A lysine on one of the target's helices reaches into the binding site, flanked by an alanine and a glycine on one side and by a mostly nonpolar surface on the other. The target is a ubiquitin-like protease family domain-containing protein from Macrosiphini aphids, and the binder is a 64-residue minibinder. All structures and binding outcomes here are computational predictions, and none comes from an assay.

Target sequence: MAHNTQWYLNDYVINDYFELIKKRDPSIYCFDTFFFENYKNFGYSRVKSWTKNINIFSKRKLFFPINIKRRNIPPHWILVVVDINHNQITGYDSLKKSNLVAYRDDVLKYLEEEHLGKLGESLPIDNWEKVQGENPYQENGIDCGVYVCIFAEYISRDVAFNFDQDFMAGFRKLMAYELCTKQLINI

Starting binder: DDDDDEDDEDDEERRERRRRRRRKSLREFLKQLINEHPEQYPPLSEEQRKEIDEFFDKLLKLLI

In silico complex, binder last:
């Protein structure tokens, strides 16, 4: 059996996959897989330049892949999606035990800081709805990165989830092919 | 004020290191998958499945 780390998707593979989503649909903005941790650890000033060339509020949807790290526990990926047109923040977690309130709150706080800092106006945060997503659940401890990528791909096309754990090995091969060809297959 | 003009040489070194890690990460991902034969794929056409299978067969010959 290969090493445990060989089965987890790492930050770079996930990030590169999200770049393909951005390439296919310019109305989607995907944040770097390292973004949220930098924001949480060092605040808005650390990350304000990461979006210097873009108005994220002109986008249809924003995707925040978030790596939840705890001591002596394998890393876990979740996805927070911002729907700009509907003022909605939705959290998706392929584990059933998720409490995503803090992550949605943190993303909304970032949006407030970005809006004021880049556009000079306050974002009316009370108008935003925070939602727990309905999604398929992983049946092992290693596929959370695959789920996050595929959640993002489906959500970017506004398509309902129609997969389960049995598809994850196939998704891994599909994703690898797409990363090598630098183009998403239309599914 | 947006004072985010950085040292261009340090930025380029950082970008190059990131590109190297990205390439390494993709190679490792491919290596773990090259001999995998999943029974279920996403809803793909037979032509799309064949295209992916042929890609991995060719890749296997290049990586060995």
């Amino acid at each position: 059996m290969a090493h445990n780390t060989q089965w987890y998707l790492n930050d770079y593979v996930i990030n590169d996959y999200f770049e393909l989503i951005k390439k296919r649909d310019p109305s989607i903005y995907c944040f770097d897989t390292f973004f949220f941790e930098n924001y949480k650890n060092f605040g808005y000033s650390r990350v304000k330049s990461w979006t210097k060339n873009i108005n994220i509020f002109s986008k249809r949807k924003l995707f925040f892949p978030i790596n939840i790290k705890r001591r002596n526990i394998p890393p876990h990926w979740i996805l927070v999606v911002v729907d700009i047109n509907h003022n909605q923040i939705t959290g998706y977690d392929s584990l059933k035990k998720s409490n995503l309130v803090a992550y949605r709150d943190d993303v909304l706080k970032y949006l407030e800081e970005e809006h004021l800092g880049k556009l000079g106006e306050s974002l009316p945060i009370d108008n935003w709805e925070k939602v727990q997503g309905e999604n398929p659940y992983q049946e092992n401890g290693i596929d959370c990165g695959v789920y996050v990528c595929i959640f993002a791909e489906y959500i970017s096309r506004d398509v309902a989830f129609n997969f389960d754990q049995d598809f994850m090995a196939g998704f891994r091969k599909l994703m690898a092919y797409e990363l090598c060809t630098k183009q998403l297959i239309n599914i | 004020d947006d004072d985010d003009d950085e040292d261009d040489e340090d930025d380029e070194e950082r970008r190059e290191r990131r590109r190297r890690r990205r390439r390494k990460s993709l190679r490792e991902f491919l290596k773990q998958l090259i001999n995998e034969h999943p029974e279920q794929y996403p809803p793909l056409s037979e032509e799309q499945r064949k295209e992916i299978d042929e890609f991995f067969d060719k890749l296997l010959k290049l990586l060995i």

The lysine is target K173. The binder lays its first helix along target Y12, A176 and C180, runs a loop past A169 and G170, and returns with a second helix over Y177. Each variant is made from the template, meaning the best design so far, and is compared with it.

R22K+L30E alters the first helix, where R22 lies against target Y12 and forms a salt bridge with D16, and L30 touches target C180. With the pair introduced, predicted affinity falls sharply. No reliable bound structure emerges. Lysine keeps the positive charge, so a carboxylate at a nonpolar contact is the likelier problem, although the two effects cannot be separated.

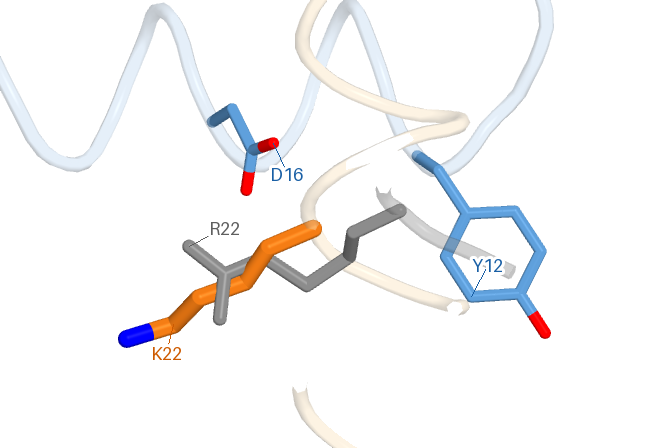
R22K near target Y12 and D16, overlaid on the template pose, with the old side chain gray, the new one orange and target residues blue. Only one of the repeated predictions is pictured each time, with dashes for its possible hydrogen bonds; only those that persist from model to model count as bonds in the text.

F29T+E51D changes F29, which sits among target L9, V13, R172, A176 and L179, and E51, which hydrogen bonds to target Y177. The computed comparison strongly favors the template. The variant's placement is uncertain. Threonine probably cannot fill the space of a phenyl ring, and aspartate may be too short to reach the tyrosine.

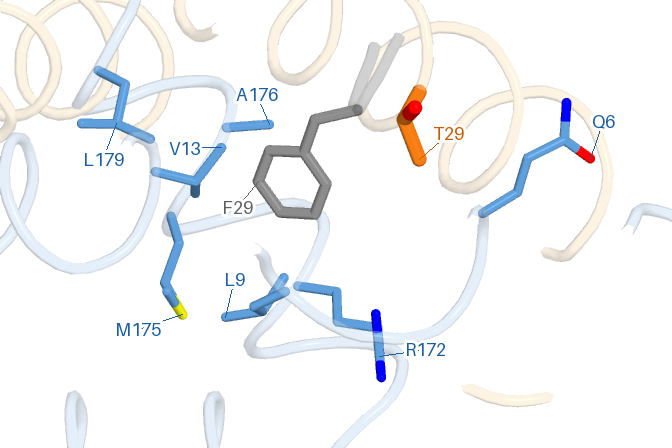
F29T overlaid on the template pose, with target L9, V13, R172, M175, A176 and L179.

E39K+P43G lies in the loop. E39 has no consistent partner, and P43 only grazes target Y154, F167 and I187. Set against the template, the variant shows superior predicted binding and becomes the new template. K39 also lacks a partner, and G43 merely brushes I187. Nearby, binder P42 trades target L174 for F167, and the backbone of binder L33 gains a hydrogen bond to target K173. A more flexible loop may settle better, but the charge reversal could also contribute.

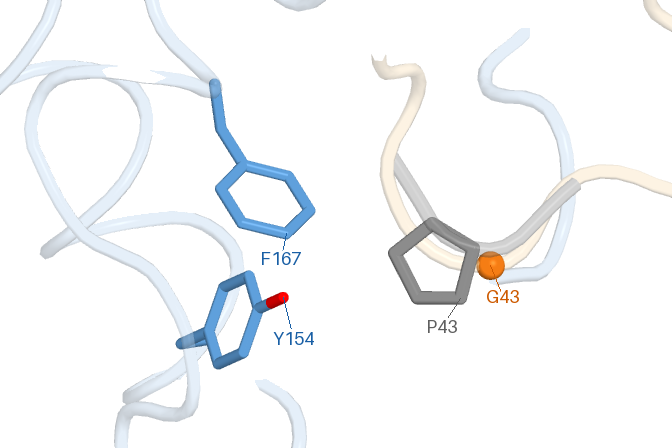
P43G with target Y154 and F167.

L33W+I34L modifies the end of the first helix, where L33 rests on target R172 and K173 and I34 scarcely meets K173. With both in place, modelled binding drops steeply. W33 adds target W7, A169 and A176, while L34 makes no steady contact. The backbone hydrogen bond at position 33 disappears, and binder L26 leaves target C180. The indole may prop the helix away from the surface despite touching more of it.

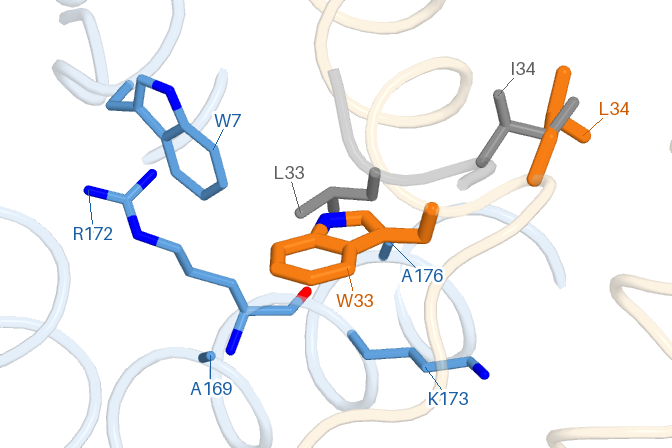
L33W+I34L with target W7, A169, R172, K173 and A176.

R21M+P42W replaces R21, which leans on target Y12, and P42, which covers target F167 and F171. The binder is then predicted to hold the target much more loosely. M21 loses the tyrosine, W42 keeps only F171, and binder Y41 lifts off target G170 and K173. Exchanging a compact, rigid proline for tryptophan plausibly distorts the loop.

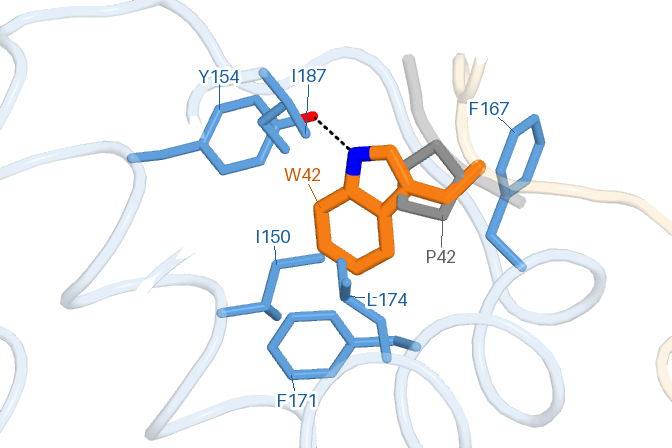
P42W with target I150, Y154, F167, F171, L174 and I187.

L30Q+P38A removes the leucine at target C180 and the proline that lies on target A169, G170 and K173. Computed affinity declines greatly, and the model finds no dependable pose. Glutamine brings polarity to a nonpolar contact, while alanine gives up both the surface and the backbone restraint of proline. Either could be responsible.

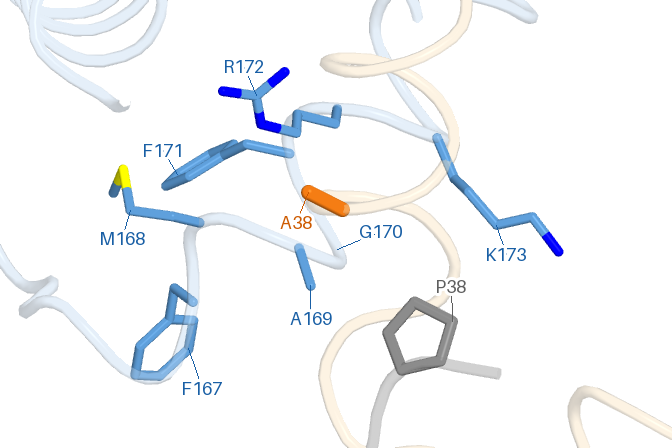
P38A overlaid on the template pose, with target residues F167 through K173.

R18M+G43A changes R18, which forms a salt bridge with target D32, and G43, at the fringe of target I187. The predicted result is a tie, and the template is retained. M18 settles on target Y12, A43 still skims I187, and binder E51 parts from target Y177. The lost contacts are either dispensable or offset by the new ones, and glycine does not appear essential at position 43.

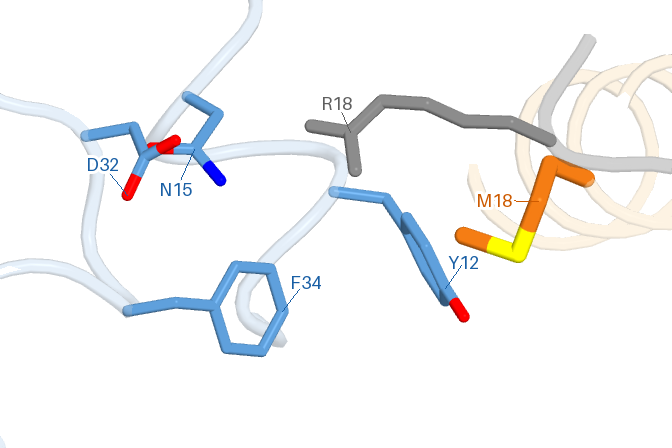
R18M with target Y12, N15, D32 and F34.

E36G+F56V involves two partners of target K173: E36 hydrogen bonds to it through the backbone, and F56 lies against it. Predicted binding is far inferior to the template's. Both contacts persist, but the binder shifts, separating its L26 from target C180 and its Y41 from K173. A looser backbone or a smaller hydrophobic side chain may leave the binder less well braced.

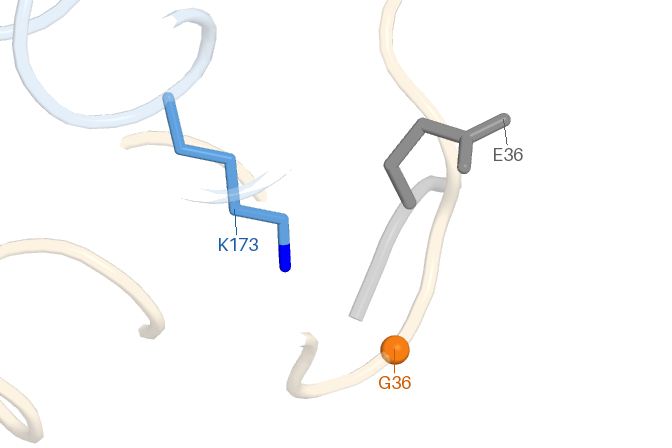
E36G with target K173, the template binder overlaid on the variant's pose.

Q32E+P38A pairs the same proline substitution with a change at Q32, which starts out against target W7 and hydrogen bonded to the backbone of target Q6. With these in place, expected binding falls a long way. No credible pose is obtained. Glutamate cannot donate a hydrogen bond as the amide does, but the same failure in both P38A variants casts suspicion on the loss of proline.

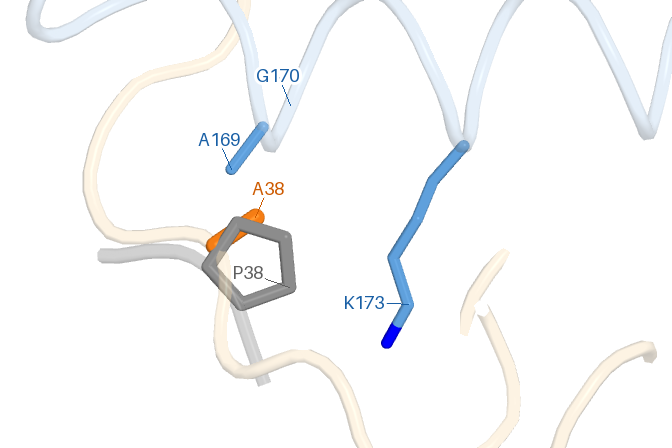
P38A with target A169, G170 and K173.

L30W+F56Q enlarges the residue at target C180 and makes the one beside target K173 polar. The binder is expected to bind much more weakly, and its position is unresolved. Charged, polar and bulky replacements for L30 have all accompanied this result, suggesting a need for a medium-sized aliphatic group, though F56Q may share the blame.

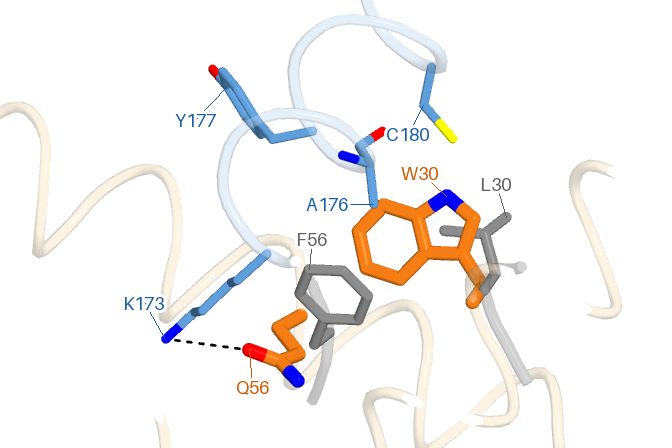
L30W+F56Q with target K173, A176, Y177 and C180.

F29W+Q48M changes the central phenylalanine, whose partners in the template also include target M175, and Q48, which lightly contacts target I185 and N186. Predicted affinity falls markedly. W29 keeps the same partners and M48 rests on I185, while binder L26 loses target C180. The larger ring might raise the helix, but the contacts alone do not account for so large a loss.

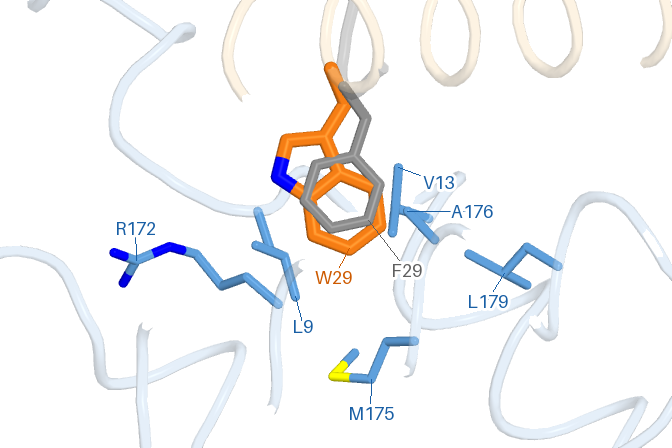
F29W with target L9, V13, R172, M175, A176 and L179.

R22I+E36M puts hydrophobic residues in place of R22, the partner of target Y12 and D16, and E36, whose backbone binds target K173. The template has a wide computed advantage. I22 has no lasting contact, and M36 touches target A169 but lacks the hydrogen bond. Two polar anchors are exchanged for little new packing, which probably explains the deficit.

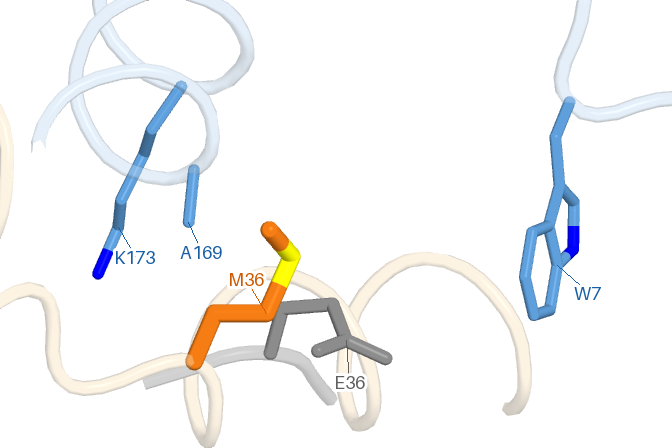
E36M with target W7, A169 and K173.

E36K+F56D again alters the backbone partner of target K173 and the ring beside it, this time with charged residues. Modelled binding is inferior, though less severely than with E36G+F56V. K36 keeps the hydrogen bond and D56 forms a salt bridge with K173, but binder L26 and I52 lose target C180 and L174, respectively. The ion pair may only partly repay the lost aromatic packing, and K36 adds a positive charge near the lysine.

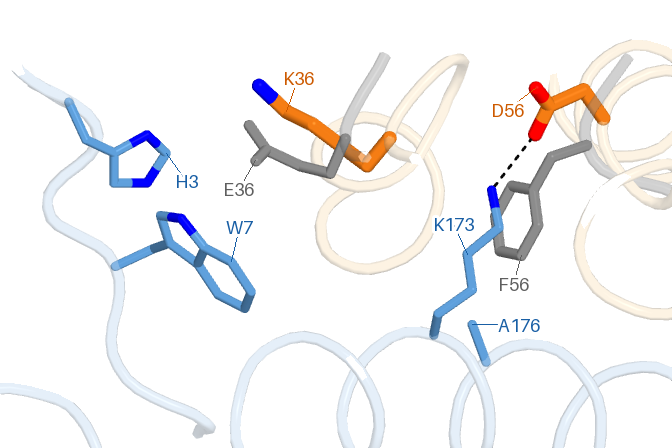
E36K+F56D with target H3, W7, K173 and A176.

R21G+L33F removes the side chain on target Y12 and enlarges the one on target R172 and K173. Predicted binding falls substantially. G21 touches nothing steadily, and glycine tends to weaken a helix. F33 adds target A176, but its backbone hydrogen bond is lost, as is the contact of binder L26 with target C180. The resemblance to L33W suggests that aromatic rings crowd this position.

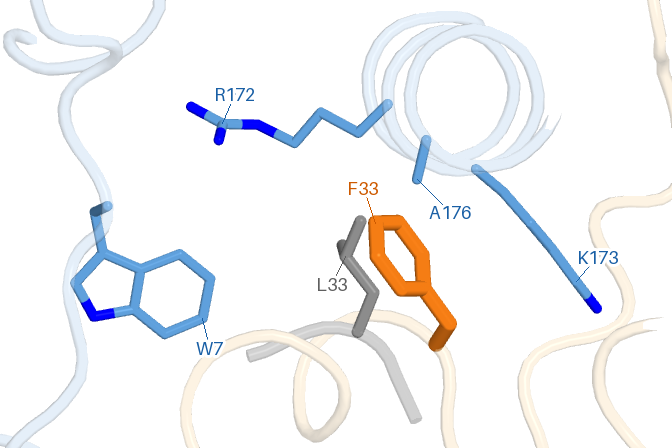
L33F with target W7, R172, K173 and A176.

P38L+E51R replaces the proline over target A169, G170 and K173 and the glutamate at target Y177. The binder is modelled as binding far more loosely, with no trustworthy pose. Like the alanine variants, this one suggests that a nonpolar side chain cannot stand in for proline's shape, although the charge reversal at position 51 may also hurt.

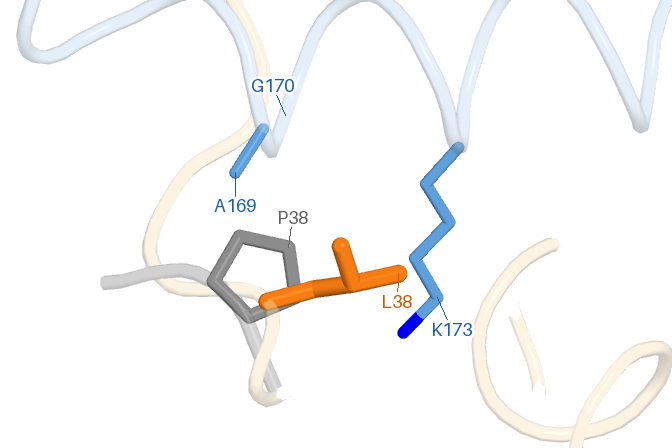
P38L with target A169, G170 and K173.

S25Y+F29V changes S25, which hydrogen bonds to target N10, and F29, in its hydrophobic pocket. Computed affinity drops heavily. The binder moves: Y25 bonds to target D16, V29 retains only target A176 and L179, and binder R21 and R22 lose their hold on target Y12 and D16. Added bulk at position 25 and an underfilled pocket one turn later probably tilt the helix.

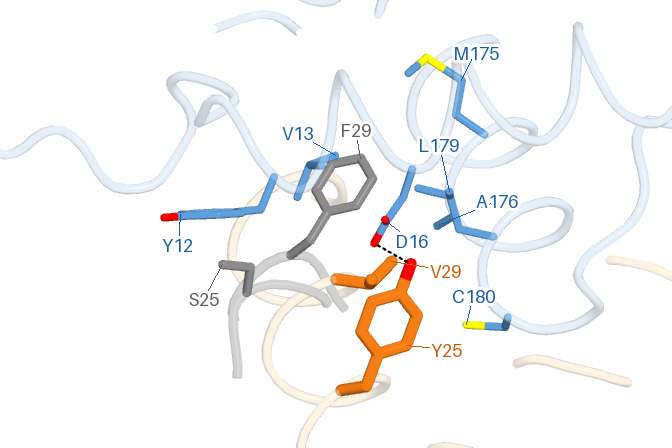
S25Y+F29V with target Y12, V13, D16, M175, A176, L179 and C180.

I34D+Q40L alters I34, marginally in contact with target K173, and Q40, which rests on target F167. The prediction favors the template by a large margin. D34 finds no stable partner, L40 moves to target G170, and binder Y41 swings from G170 and K173 to F171 and L174. The loop is rearranged, perhaps because I34 supports the binder's own fold or because leucine seeks a different surface.

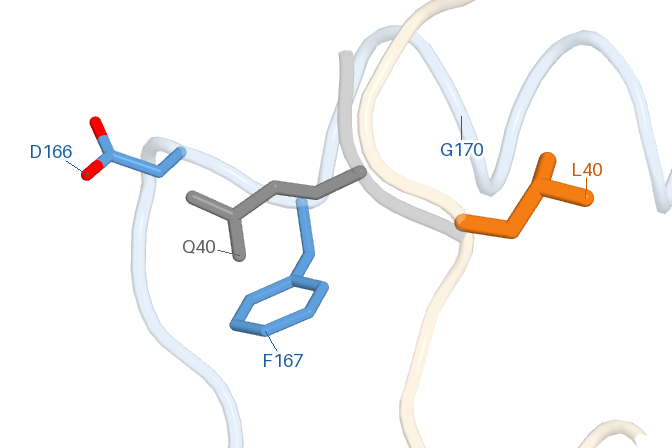
Q40L with target D166, F167 and G170.

I52V+D53E modifies the second helix, where I52 touches target L174, Y177 and I185 and D53 has no regular partner. Predicted binding is superior, and the variant becomes the template. V52 keeps only Y177, E53 forms a salt bridge with target K173, and binder P42 gains target I150, while the L33 backbone hydrogen bond is lost. The longer acid plausibly reaches the lysine more easily, and valine may let the helix sit closer. Neither substitution is tested alone.

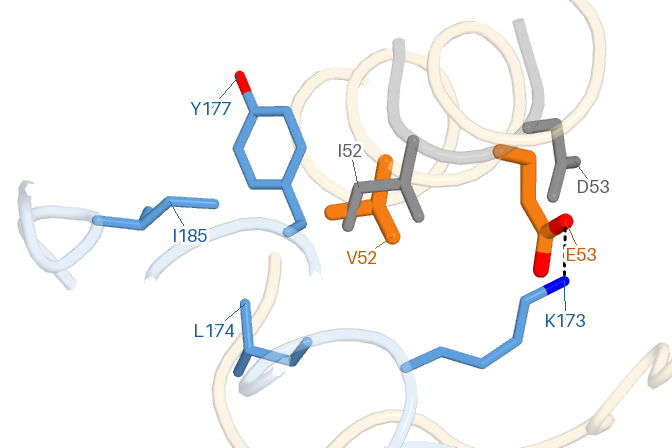
I52V+D53E with target K173, L174, Y177 and I185.

The best design is therefore E39K+P43G+I52V+D53E. It has a confidently modelled interface and is predicted to bind better than the starting binder.

Final binder: DDDDDEDDEDDEERRERRRRRRRKSLREFLKQLINEHPKQYPGLSEEQRKEVEEFFDKLLKLLI

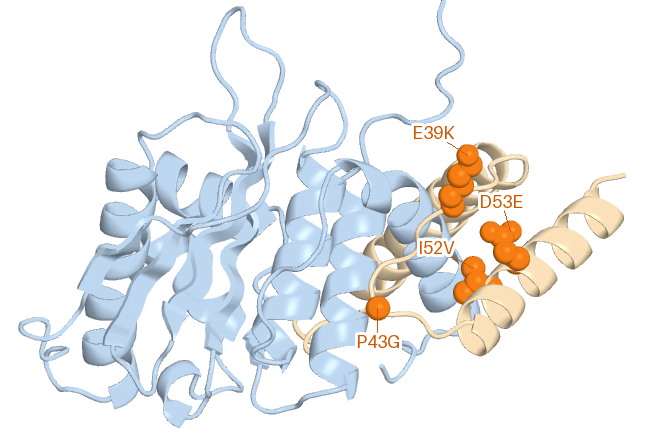
The final complex, with the target pale blue, the binder pale orange and side chains that differ from the start as orange spheres.

Because all substitutions come in pairs, the preferences of single positions are inferences. On the first helix, the predictions favor phenylalanine at binder position 29, in the pocket formed by target L9, V13, A176 and L179. They favor leucines at 26 and 30 against target C180, and at 33 against target R172 and K173. Binder R21 and R22 cover target Y12, with R22 also pairing with D16, and a small polar residue at 25 meets target N10.

In the loop, the predictions favor prolines at 38 and 42, with Y41 over target G170 and K173, and a small residue at 43. On the second helix, binder E51, V52 and F55 cover target Y177. Target K173 appears best served by a combination of packing from binder F56, a backbone hydrogen bond from E36 and a salt bridge from E53.

The predictions disfavor resizing F29, aromatic rings at 33, polar or bulky groups at 30, and replacing P38 or F56. A longer list of contacts is no guarantee of better predicted binding, and every variant that pulls binder L26 off target C180 fares worse. The computed gains come from changes at the margins that leave the hydrophobic center in place.